# Designing a Binder for a BMT5-like Methyltransferase Domain

The target is the 25S rRNA (uridine-N(3))-methyltransferase BMT5-like domain-containing protein from Pentapetalae; the sequence shown may be one domain of it. The chosen site poses a mixed chemical problem. Greasy and aromatic side chains (Met172, Trp173, Phe192, Val194) lie near basic ones (Lys143, Arg182), among loops whose backbone can also form hydrogen bonds. A binder must cover the first, satisfy the second and fit closely against the third.

The 91-residue starting minibinder meets this site mainly with its first strand and its helix. Structures and rankings alike are computed, not measured: each effect comes from comparing the interface scores that a structure prediction model gives to two designs. All mutations are in the binder.

Target sequence: MEAKRIKHYSNFHCTLLVGEGDFSFAACLARTFGSAANMVATSLDSRATLRVNYATSAIDNLETIEGLGGTVLHEVDAHTMSEHPILKHKSFDRIVYNFPHAGFSGPEATLDQIELHRDLVRGFLKNAKKMVTVDGEIHVTHKKAHPYSRWEIKELAEEQGLFLVEEVPFYMWDYEGYVNRRGSGFKCHGTFPVGEASTYKFTKNDHGMNCANALPNLSLADRVESV

Starting binder sequence: MYTVNSDVEQRKEGDVFYAKVLVIVYDDDDPEGEVEGVTEEIYEELEEEIEKTVKIVVKSYFGDREVEYESEPFLEDGKIFINLKAKPLKQ

Backbone model:
């Protein structure tokens, strides 16, 4: 099998995609790899809800992913995904949540709304930490400007005992066919807002503590790990 | 006295990127609330912020690629919009 790569992702990675909107990001990766055999793509929405919110484009993306051997799971809640019957026995080299969003209870900049978003990201990171492989990475892609800066993504990851490896700029051009839509933009069929954004990469391990054959590294013992 | 952000509807046809950008305006004295009912006076005050928004949207989509783009900002029903068309330079 030939190695294929797009930016941070390879067909050799076992990859979990969380909170997919219209599944266009997962479909982009699947098309680039020519396979989705190592991919599990998930969202909170049912298949019926996807049809209402995204029409045929989401269904076409799901067919692409499944036709290339990928697993699609509906109604997966990021707060509890590590206990999902299909996922709880799997580990992933990459766990990816692009542009997490808790849905609206009020305007984006209000403290109550921001706390809902922070709770979502916190729950995601807590669950992803249990599911990522020892050398794997958890990726969150997020807008940088107000009010999104107030979510404090790096601080939420630190609270979970995760380590920031890298913060890299995110560009839509790098991912052909990725058109992440929300049902609630300024039109119901609009695309997800994209401004200045970064992909934040987190790991379970402190990279300064990496040694070959250092499995009894006490820094790993300083954190409570669950499997 | 105002901070801006954007919400974007976009599509790509071939190599051409089309977007309708909603400029979201925040009053620095009340940063939890979006300014509703943007006046002509506020719109005129935000000329530089609108130009920066265009550059940010283009950059966030194309990265460091050389692009040509056209933008048409306008005020409609108390909201600031920008019609944006961009494509990579072939040469």
């Amino acid at each position: 099998m030939e190695a294929k790569r797009i930016k941070h992702y390879s067909n050799f990675h076992c990859t979990l995609l969380v909170g997919e909107g219209d599944f266009s990001f997962a479909a982009c990766l699947a098309r680039t790899f020519g396979s989705a055999a190592n991919m599990v793509a998930t969202s909170l929405d049912s298949r019926a809800t996807l049809r209402v919110n995204y029409a045929t484009s989401a269904i076409d993306n799901l067919e692409t992913i499944e036709g290339l051997g990928g697993t699609v799971l509906h109604e997966v809640d990021a707060h509890t995904m590590s206990e999902h019957p299909i996922l709880k026995h799997k580990s992933f080299d990459r766990i990816v949540y692009n542009f997490p969003h808790a849905g609206f209870s009020g305007p984006e900049a209000t403290l109550d709304q921001i706390e809902l978003h922070r709770d979502l990201v916190r729950g995601f990171l807590k669950n992803a930490k249990k599911m990522v492989t020892v050398d794997g990475e958890i990726h969150v892609t997020h807008k940088k400007a107000h009010p999104y800066s107030r979510w404090e993504i790096k601080e939420l990851a630190e609270e979970q005992g995760l380590f920031l490896v890298e913060e890299v700029p995110f560009y839509m051009w790098d991912y052909e066919g990725y058109v992440n839509r929300r049902g609630s933009g300024f039109k119901c069929h609009g695309t997800f807002p994209v401004g200045e954004a970064s992909t934040y990469k987190f790991t379970k391990n402190d990279h300064g503590m990496n040694c070959a054959n250092a499995l009894p590294n006490l820094s790993l013992a300083d954190r409570v790990e669950s499997v | 006295m105002y901070t801006v952000n954007s919400d974007v509807e976009q599509r790509k046809e071939g190599d051409v990127f089309y977007a309708k950008v909603l400029v979201i305006v925040y009053d620095d004295d009340d940063p939890e609330g979006e300014v509703e009912g943007v006046t002509e006076e506020i719109y005129e005050e935000l000329e530089e912020e609108i130009e920066k928004t265009v550059k940010i949207v283009v950059k966030s989509y194309f990265g460091d690629r050389e692009v040509e783009y056209e933008s048409e900002p306008f005020l409609e029903d108390g909201k600031i919009f920008i019609n944006l068309k961009a494509k990579p330079l072939k040469q």

## 1. S60R and F62M

Both mutations are in the helix. Ser60 shares a backbone hydrogen bond with the target's Met172 and lies against its Gly195, while Phe62 covers the target's Trp173. The variant ranks far worse than the starting design, which remains the best design so far. The model finds no reliable placement, so no new contacts can be read. Arg60 is probably too bulky for a place where serine sits close to glycine.

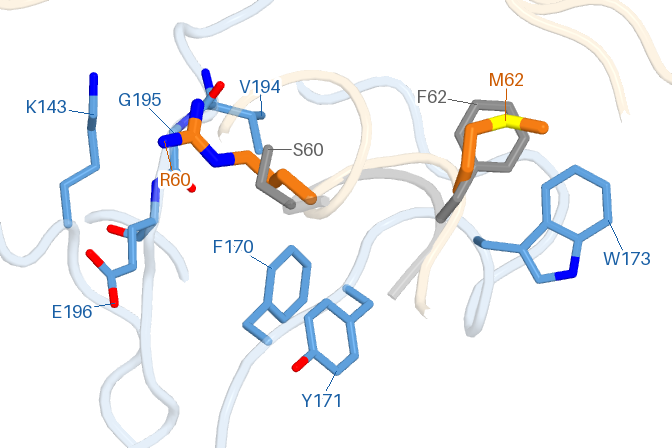
Close-up of S60R and F62M laid onto the earlier design's pose, with the old side chains gray, the new ones orange and target residues including Tyr171, Trp173 and Gly195 blue. Throughout, dashed lines are the polar contacts of just the one model drawn; some don't hold up in repeat predictions, and the text doesn't count them.

## 2. F17Y and V38I

Phe17 is in the second strand and Val38 in a loop; neither has a steady contact with the target. This variant ranks better and becomes the best design so far, carrying both mutations forward. Tyr17 and Ile38 still make no steady contact, so the interface does not explain the gain.

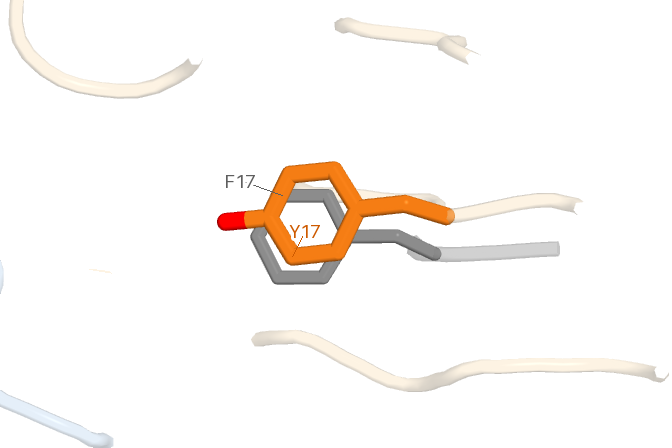
Close-up of F17Y, with no target residue close enough to be drawn.

## 3. N5D, E32D and E51K

Asn5, in the first strand, uses its side chain to hydrogen-bond both the target's Lys143 and the backbone of its His146. Glu32, in a loop, rests on the target's Ala109 and Thr110; Glu51, in the helix, touches nothing steadily. The variant ranks far worse and is set aside, without a dependable predicted pose. Asp5 could still attract Lys143, but a carboxylate may not replace an amide that serves two different partners.

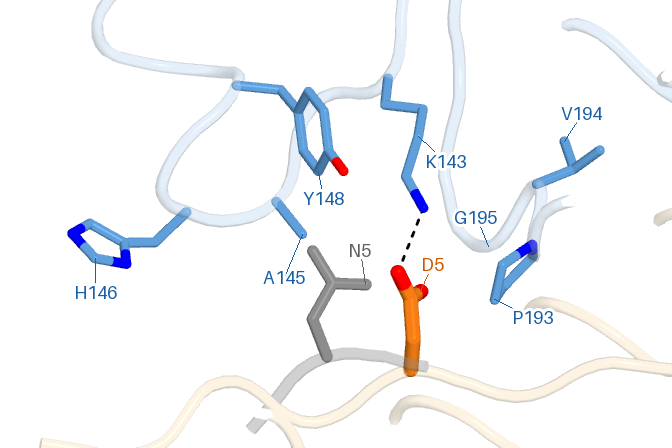
Close-up of N5D near the target's Lys143, His146 and Val194.

## 4. E9P, Y26E and Y61F

Glu9, in the first strand, only grazes the target's Thr191. Tyr26, in the second, covers the target's Ala109, His146 and Pro147. Tyr61, in the helix, packs against the target's Met172 and Trp173 and bonds to Trp173 through its backbone. Against the best design so far, the variant ranks far worse and is dropped.

The pose shifts. Glu26 hydrogen-bonds His146, and Phe61 keeps its backbone bonding but no longer packs on Trp173. Tyr2 and Thr3 gain contacts, while Asn5, Val8 and Pro31 lose some. One likely factor is that Glu26 gives up the broad aromatic cover of Tyr26.

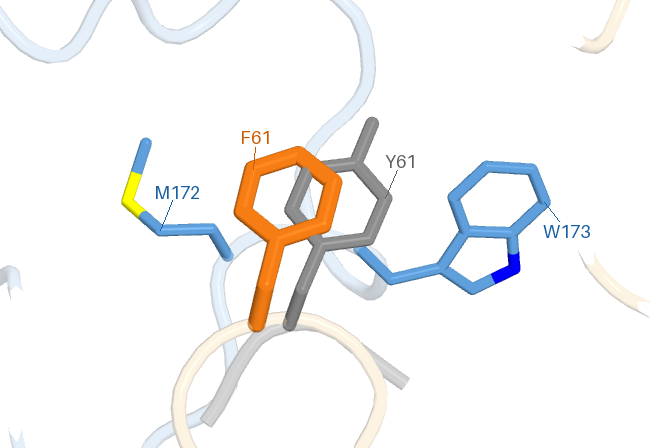
Close-up of Y61F beside the target's Met172 and Trp173.

## 5. D7F and P31Q

Asp7, in the first strand, lies lightly against the target's Arg182, Thr191 and Phe192. Pro31, in a loop, hydrogen-bonds the target's His146 through its backbone. The variant ranks far worse, leaving the best design so far in place, and its complex is not confidently modelled. Phe7 removes a negative charge near a basic residue, which may be part of the cause.

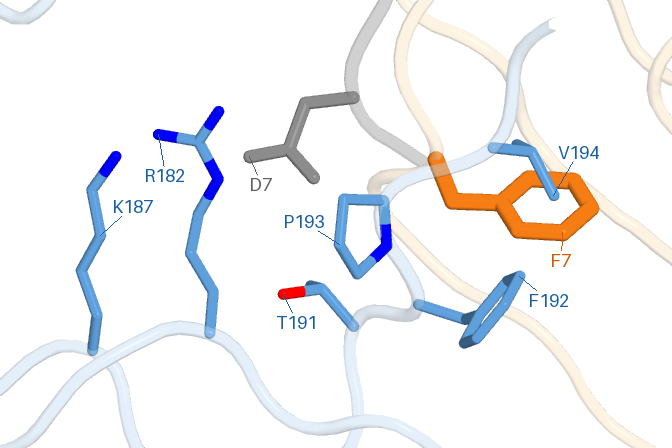
Close-up of D7F laid onto the earlier design's pose, near the target's Arg182, Thr191 and Phe192.

## 6. S6R, K59L and S60G

Ser6, in the first strand, hydrogen-bonds the backbone of the target's Val194 through its side chain. In the helix, Lys59 brushes the target's Tyr171, and Ser60 has the Met172 and Gly195 contacts described earlier. Again the ranking is far worse, and the mutations are not kept. No trustworthy pose emerges. Arg6 puts a long, charged chain where a small hydroxyl group fits, a plausible source of trouble.

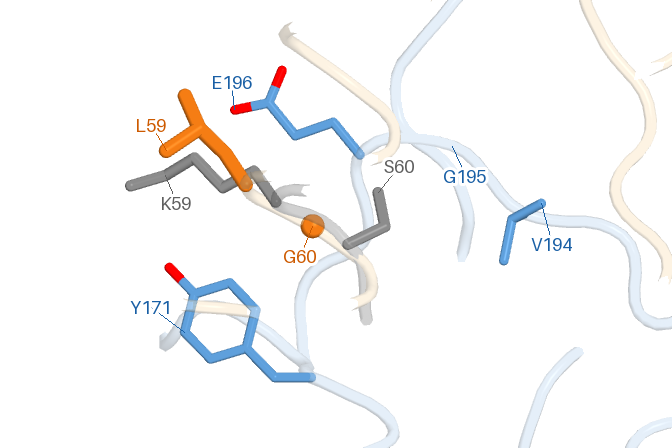
Close-up of S60G and K59L laid onto the earlier design's pose, near the target's Tyr171, Val194 and Gly195.

## 7. E9I, Q10Y and R65K

Glu9 and Gln10 are neighbors in the first strand: Glu9 grazes the target's Thr191, and Gln10 its Phe192 and Val194. Arg65, in the loop after the helix, packs on the target's Trp173. The variant ranks better than the best design so far and replaces it, with all three mutations retained.

Ile9 now packs on Thr191, Tyr10 lightly touches a wider patch from Met172 to Val194, and Lys65 stays on Trp173. Tyr17 also reaches Trp173, and Ser60 exchanges its Met172 bond for a side-chain bond to the backbone of Val194. More nonpolar contact may help, though the three mutations are not separated.

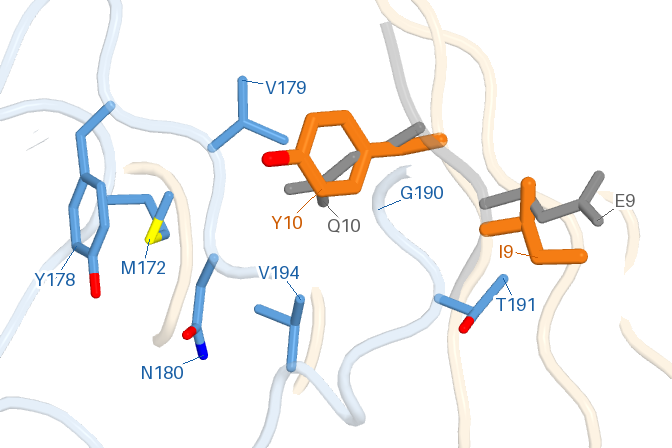
Close-up of Q10Y and E9I near the target's Met172, Asn180, Thr191 and Val194.

## 8. D7N, Y26A and P31A

In the new best design so far, Asp7 forms a salt bridge with the target's Arg182. Tyr26 still covers Ala109, His146 and Pro147, and the backbone of Pro31 still bonds His146. The variant ranks far worse, so none of the mutations is carried on. The prediction no longer places the binder with confidence. Losing both a charge at position 7 and an aromatic ring at position 26 likely weakens the predicted interface.

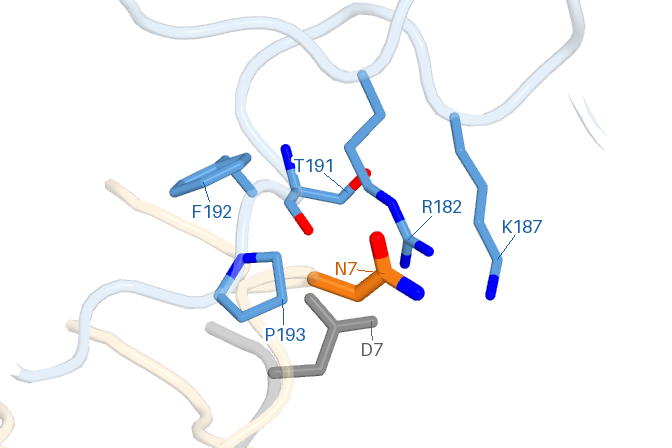
Close-up of D7N laid onto the earlier design's pose, near the target's Arg182, Thr191 and Phe192.

## 9. D7E and K59P

Asp7 holds its salt bridge with the target's Arg182, and Lys59 packs on the target's Tyr171. This pair ranks far worse, and the best design so far stands. The pose is too uncertain to show new contacts. Glu7 keeps the charge, but Pro59 falls within the helix, where proline tends to be disruptive; that may matter most here.

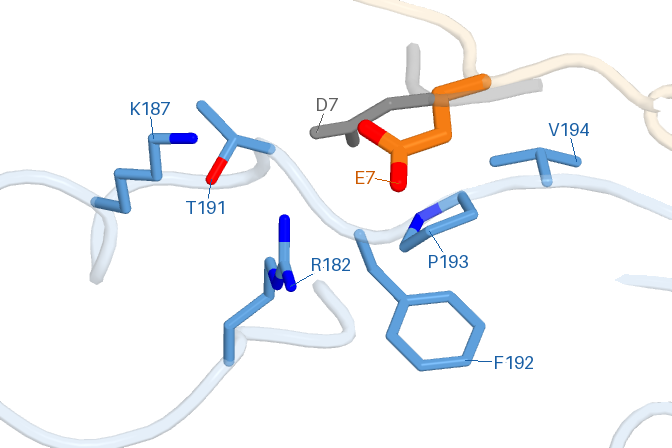
Close-up of D7E laid onto the earlier design's pose, near the target's Arg182, Lys187 and Phe192.

## 10. D7S and V8E

Asp7 has the same salt bridge, and its neighbor Val8 packs on the target's Val194. The variant ranks far worse and is discarded. This time the pose is readable: Ser7 only grazes Val194, Glu8 still packs there, and Ser60 loses its bond to the backbone of Val194. The likely cost is twofold, with a charge lost beside Arg182 and another placed against a greasy side chain.

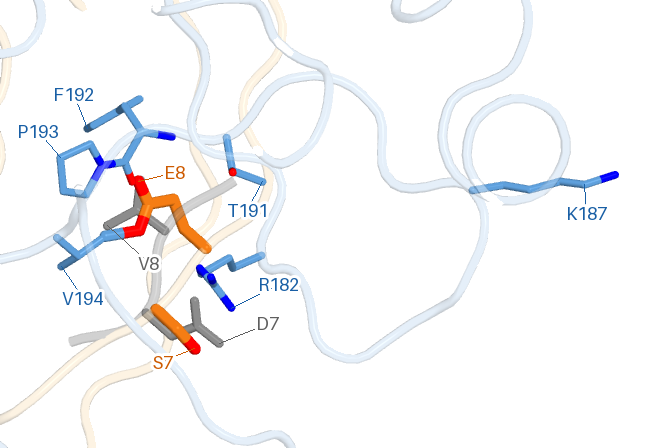
Close-up of V8E and D7S near the target's Arg182, Phe192 and Val194.

## 11. D7E, Y10R and E32D

Here Asp7 bridges to the target's Arg182, Tyr10 skims the patch from Met172 to Val194, and Glu32 rests on Ala109 and Thr110. The variant ranks far worse, and the best design so far does not change.

Glu7 loses the salt bridge and lightly touches residues from His189 to Val194. Arg10 keeps only a light touch on Val194, while Asp32 gains a salt bridge with the target's Arg150. Glu7 has the same charge as Asp7 but is longer, so length may matter as well as charge.

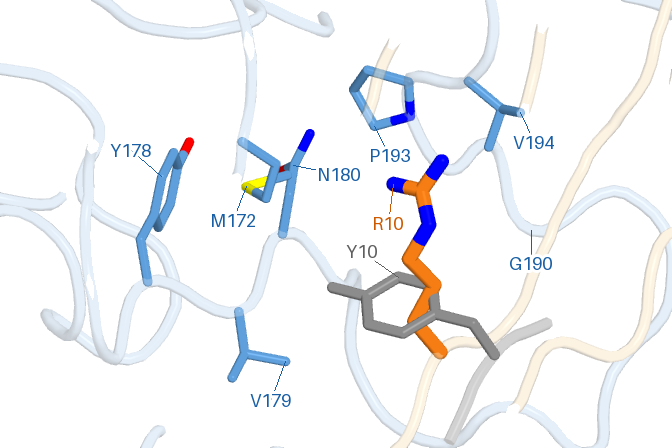
Close-up of Y10R near the target's Met172, Asn180 and Val194.

## 12. D7N, E32M and Y61H

Asp7 and Glu32 have the contacts just described. Tyr61 bonds through its backbone to the target's Met172 and Trp173 and packs on Met172 and Val194. The variant ranks far worse and is not adopted.

The pose shifts: Asn7 packs on Thr191, Met32 on Leu111, and His61 on Met172 and Val179, keeping only the backbone bond to Trp173. Asn7 is close to aspartate in size but has no charge to pair with Arg182, a probable contributor.

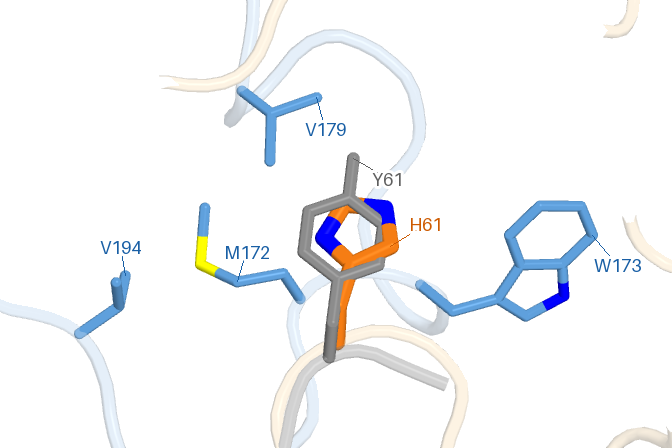
Close-up of Y61H near the target's Met172, Trp173, Val179 and Val194.

## 13. E32Y and V57I

Glu32 sits on the target's Ala109 and Thr110, and Val57, in the helix, lightly touches Val194. The variant ranks worse, a plain loss rather than a large one, and the best design so far is retained. Tyr32 packs on Leu111 instead, and Ile57 has no steady contact. Tyr10 gains packing on Phe192, while the side chain of Ser60 now bonds the backbone of Gly195 rather than Val194. The larger side chains may fit less well.

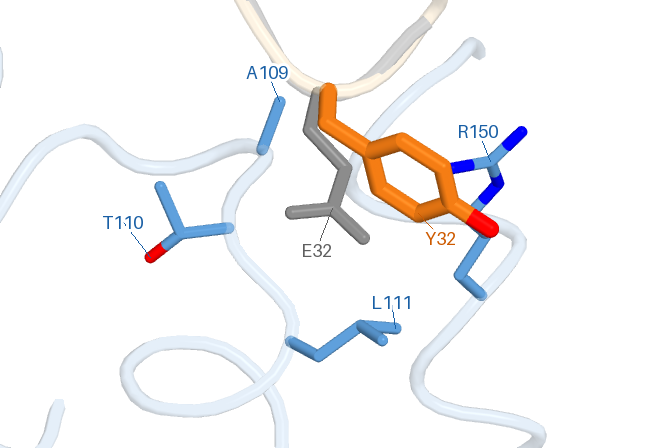
Close-up of E32Y near the target's Ala109, Thr110, Leu111 and Arg150.

## 14. V8A, Y10Q and K65R

Val8 packs on the target's Val194, Tyr10 lightly touches the Met172-to-Val194 patch, and Lys65 packs on Trp173. The variant ranks better and becomes the best design so far. Positions 10 and 65 thus return to their starting residues, and Ala8 is new.

Ala8 still packs on Val194 and adds a backbone-to-backbone hydrogen bond with Phe192. Gln10 makes only light contacts. Arg65 stays on Trp173 and forms a salt bridge with Asp174. Lys12 and Asp15 now pack on Trp173 and Val57 on Val194, while Tyr17 and Ser60 each lose a contact. The smaller Ala8 may let the strand sit closer, but its share of the gain is not isolated.

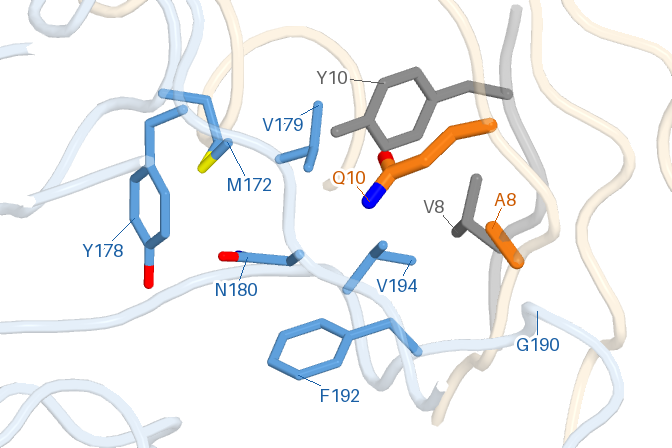
Close-up of Y10Q and V8A near the target's Met172, Asn180, Phe192 and Val194.

## 15. N5H, I56V and G63K

Asn5 bonds the target's Lys143 and the backbone of its His146. Ile56, in the helix, packs on Gly195, and Gly63, in the loop that follows, brushes Tyr171. The variant ranks far worse and goes no further, with no settled pose to inspect. His5 has a ring in place of the amide that serves both partners, which may cost those bonds.

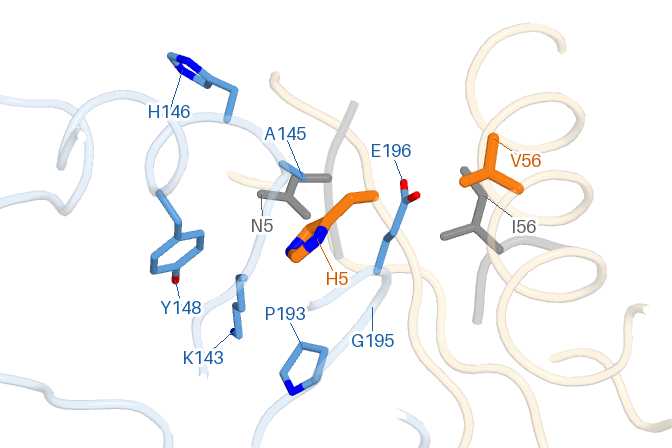
Close-up of N5H and I56V near the target's Lys143, His146 and Gly195.

## 16. A8V and P88L

Ala8 has its backbone bond with the target's Phe192 and its packing on Val194; Pro88, in the fourth strand, packs on Trp173. The variant ranks far worse, so alanine and proline stay. Val8 keeps the packing but loses the backbone bond, Leu88 remains on Trp173, and Asp15 leaves it. The bulk of valine may hold the strand off, although P88L could also contribute.

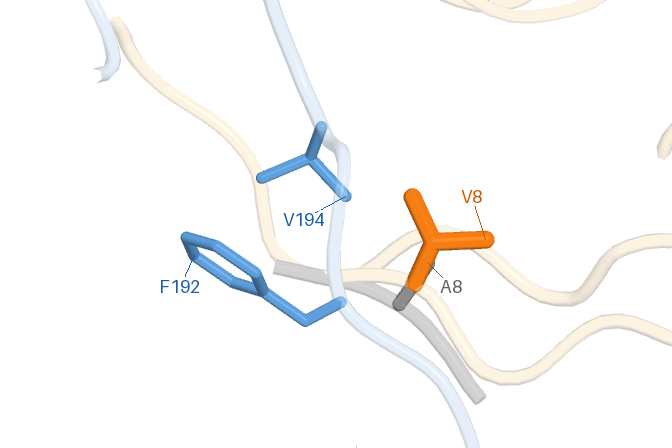
Close-up of A8V near the target's Phe192 and Val194.

## 17. S6V, A8V and S60D

Ser6 bonds the target's Lys143 and Val194 through its backbone, and the backbone of Val194 through its side chain as well. Ala8 is as before, and Ser60 packs on Gly195. The variant ranks far worse and leaves the best design so far unchanged; the modelled complex is not reliable. Val6 cannot make the side-chain hydrogen bond of serine, one likely reason among three mutations.

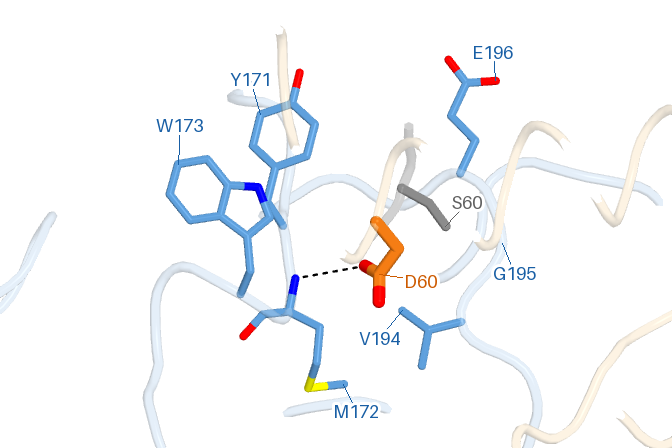
Close-up of S60D near the target's Met172, Trp173, Val194 and Gly195.

## The overall best design

The overall best is the variant with V8A, Y10Q and K65R. Relative to the starting design it carries V8A, E9I, F17Y and V38I, and it ranks far better, with a confidently predicted interface. Whether it binds in reality is unknown.

Final binder sequence: MYTVNSDAIQRKEGDVYYAKVLVIVYDDDDPEGEVEGITEEIYEELEEEIEKTVKIVVKSYFGDREVEYESEPFLEDGKIFINLKAKPLKQ

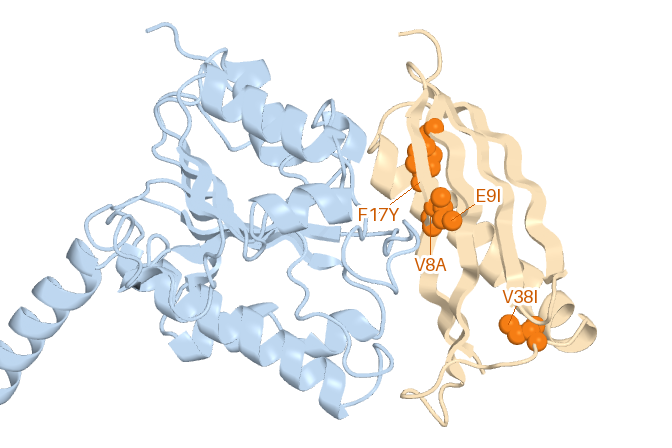
The whole final complex, with the target pale blue, the binder pale orange and the side chains that differ from the start shown as orange spheres.

## What this target wants from a binder

The predictions favor a first strand that fits closely and keeps its polar residues. Position 5 favors asparagine, whose amide reaches both Lys143 and the backbone of His146; aspartate and histidine both appear in variants that rank far worse. Position 6 favors a small hydroxyl side chain, not arginine or valine. Position 7 favors aspartate over phenylalanine, asparagine, glutamate or serine. Its salt bridge with Arg182 is absent from the final interface, however, so that bond cannot be the whole explanation. Position 8 seems to want something small and uncharged, and position 9 accepts isoleucine against Thr191. Position 10 tolerates glutamine or tyrosine, but arginine fares poorly in company.

In the helix, small, uncharged Ser60 suits the tight spot at Gly195, and Tyr61 suits Met172 and Trp173. Trp173 also draws cover from Phe62, Pro88 and Arg65, whose charge can pair with Asp174. Elsewhere, Tyr26 offers a broad aromatic surface to Ala109, His146 and Pro147, and Glu32 outranks the aspartate, methionine and tyrosine variants.

The predictions advise against bulk or charge beside Gly195, charge facing Val194, and proline within the helix. Nearly all of these mutations were tried in groups, so each preference is a lead to test alone, not a settled rule.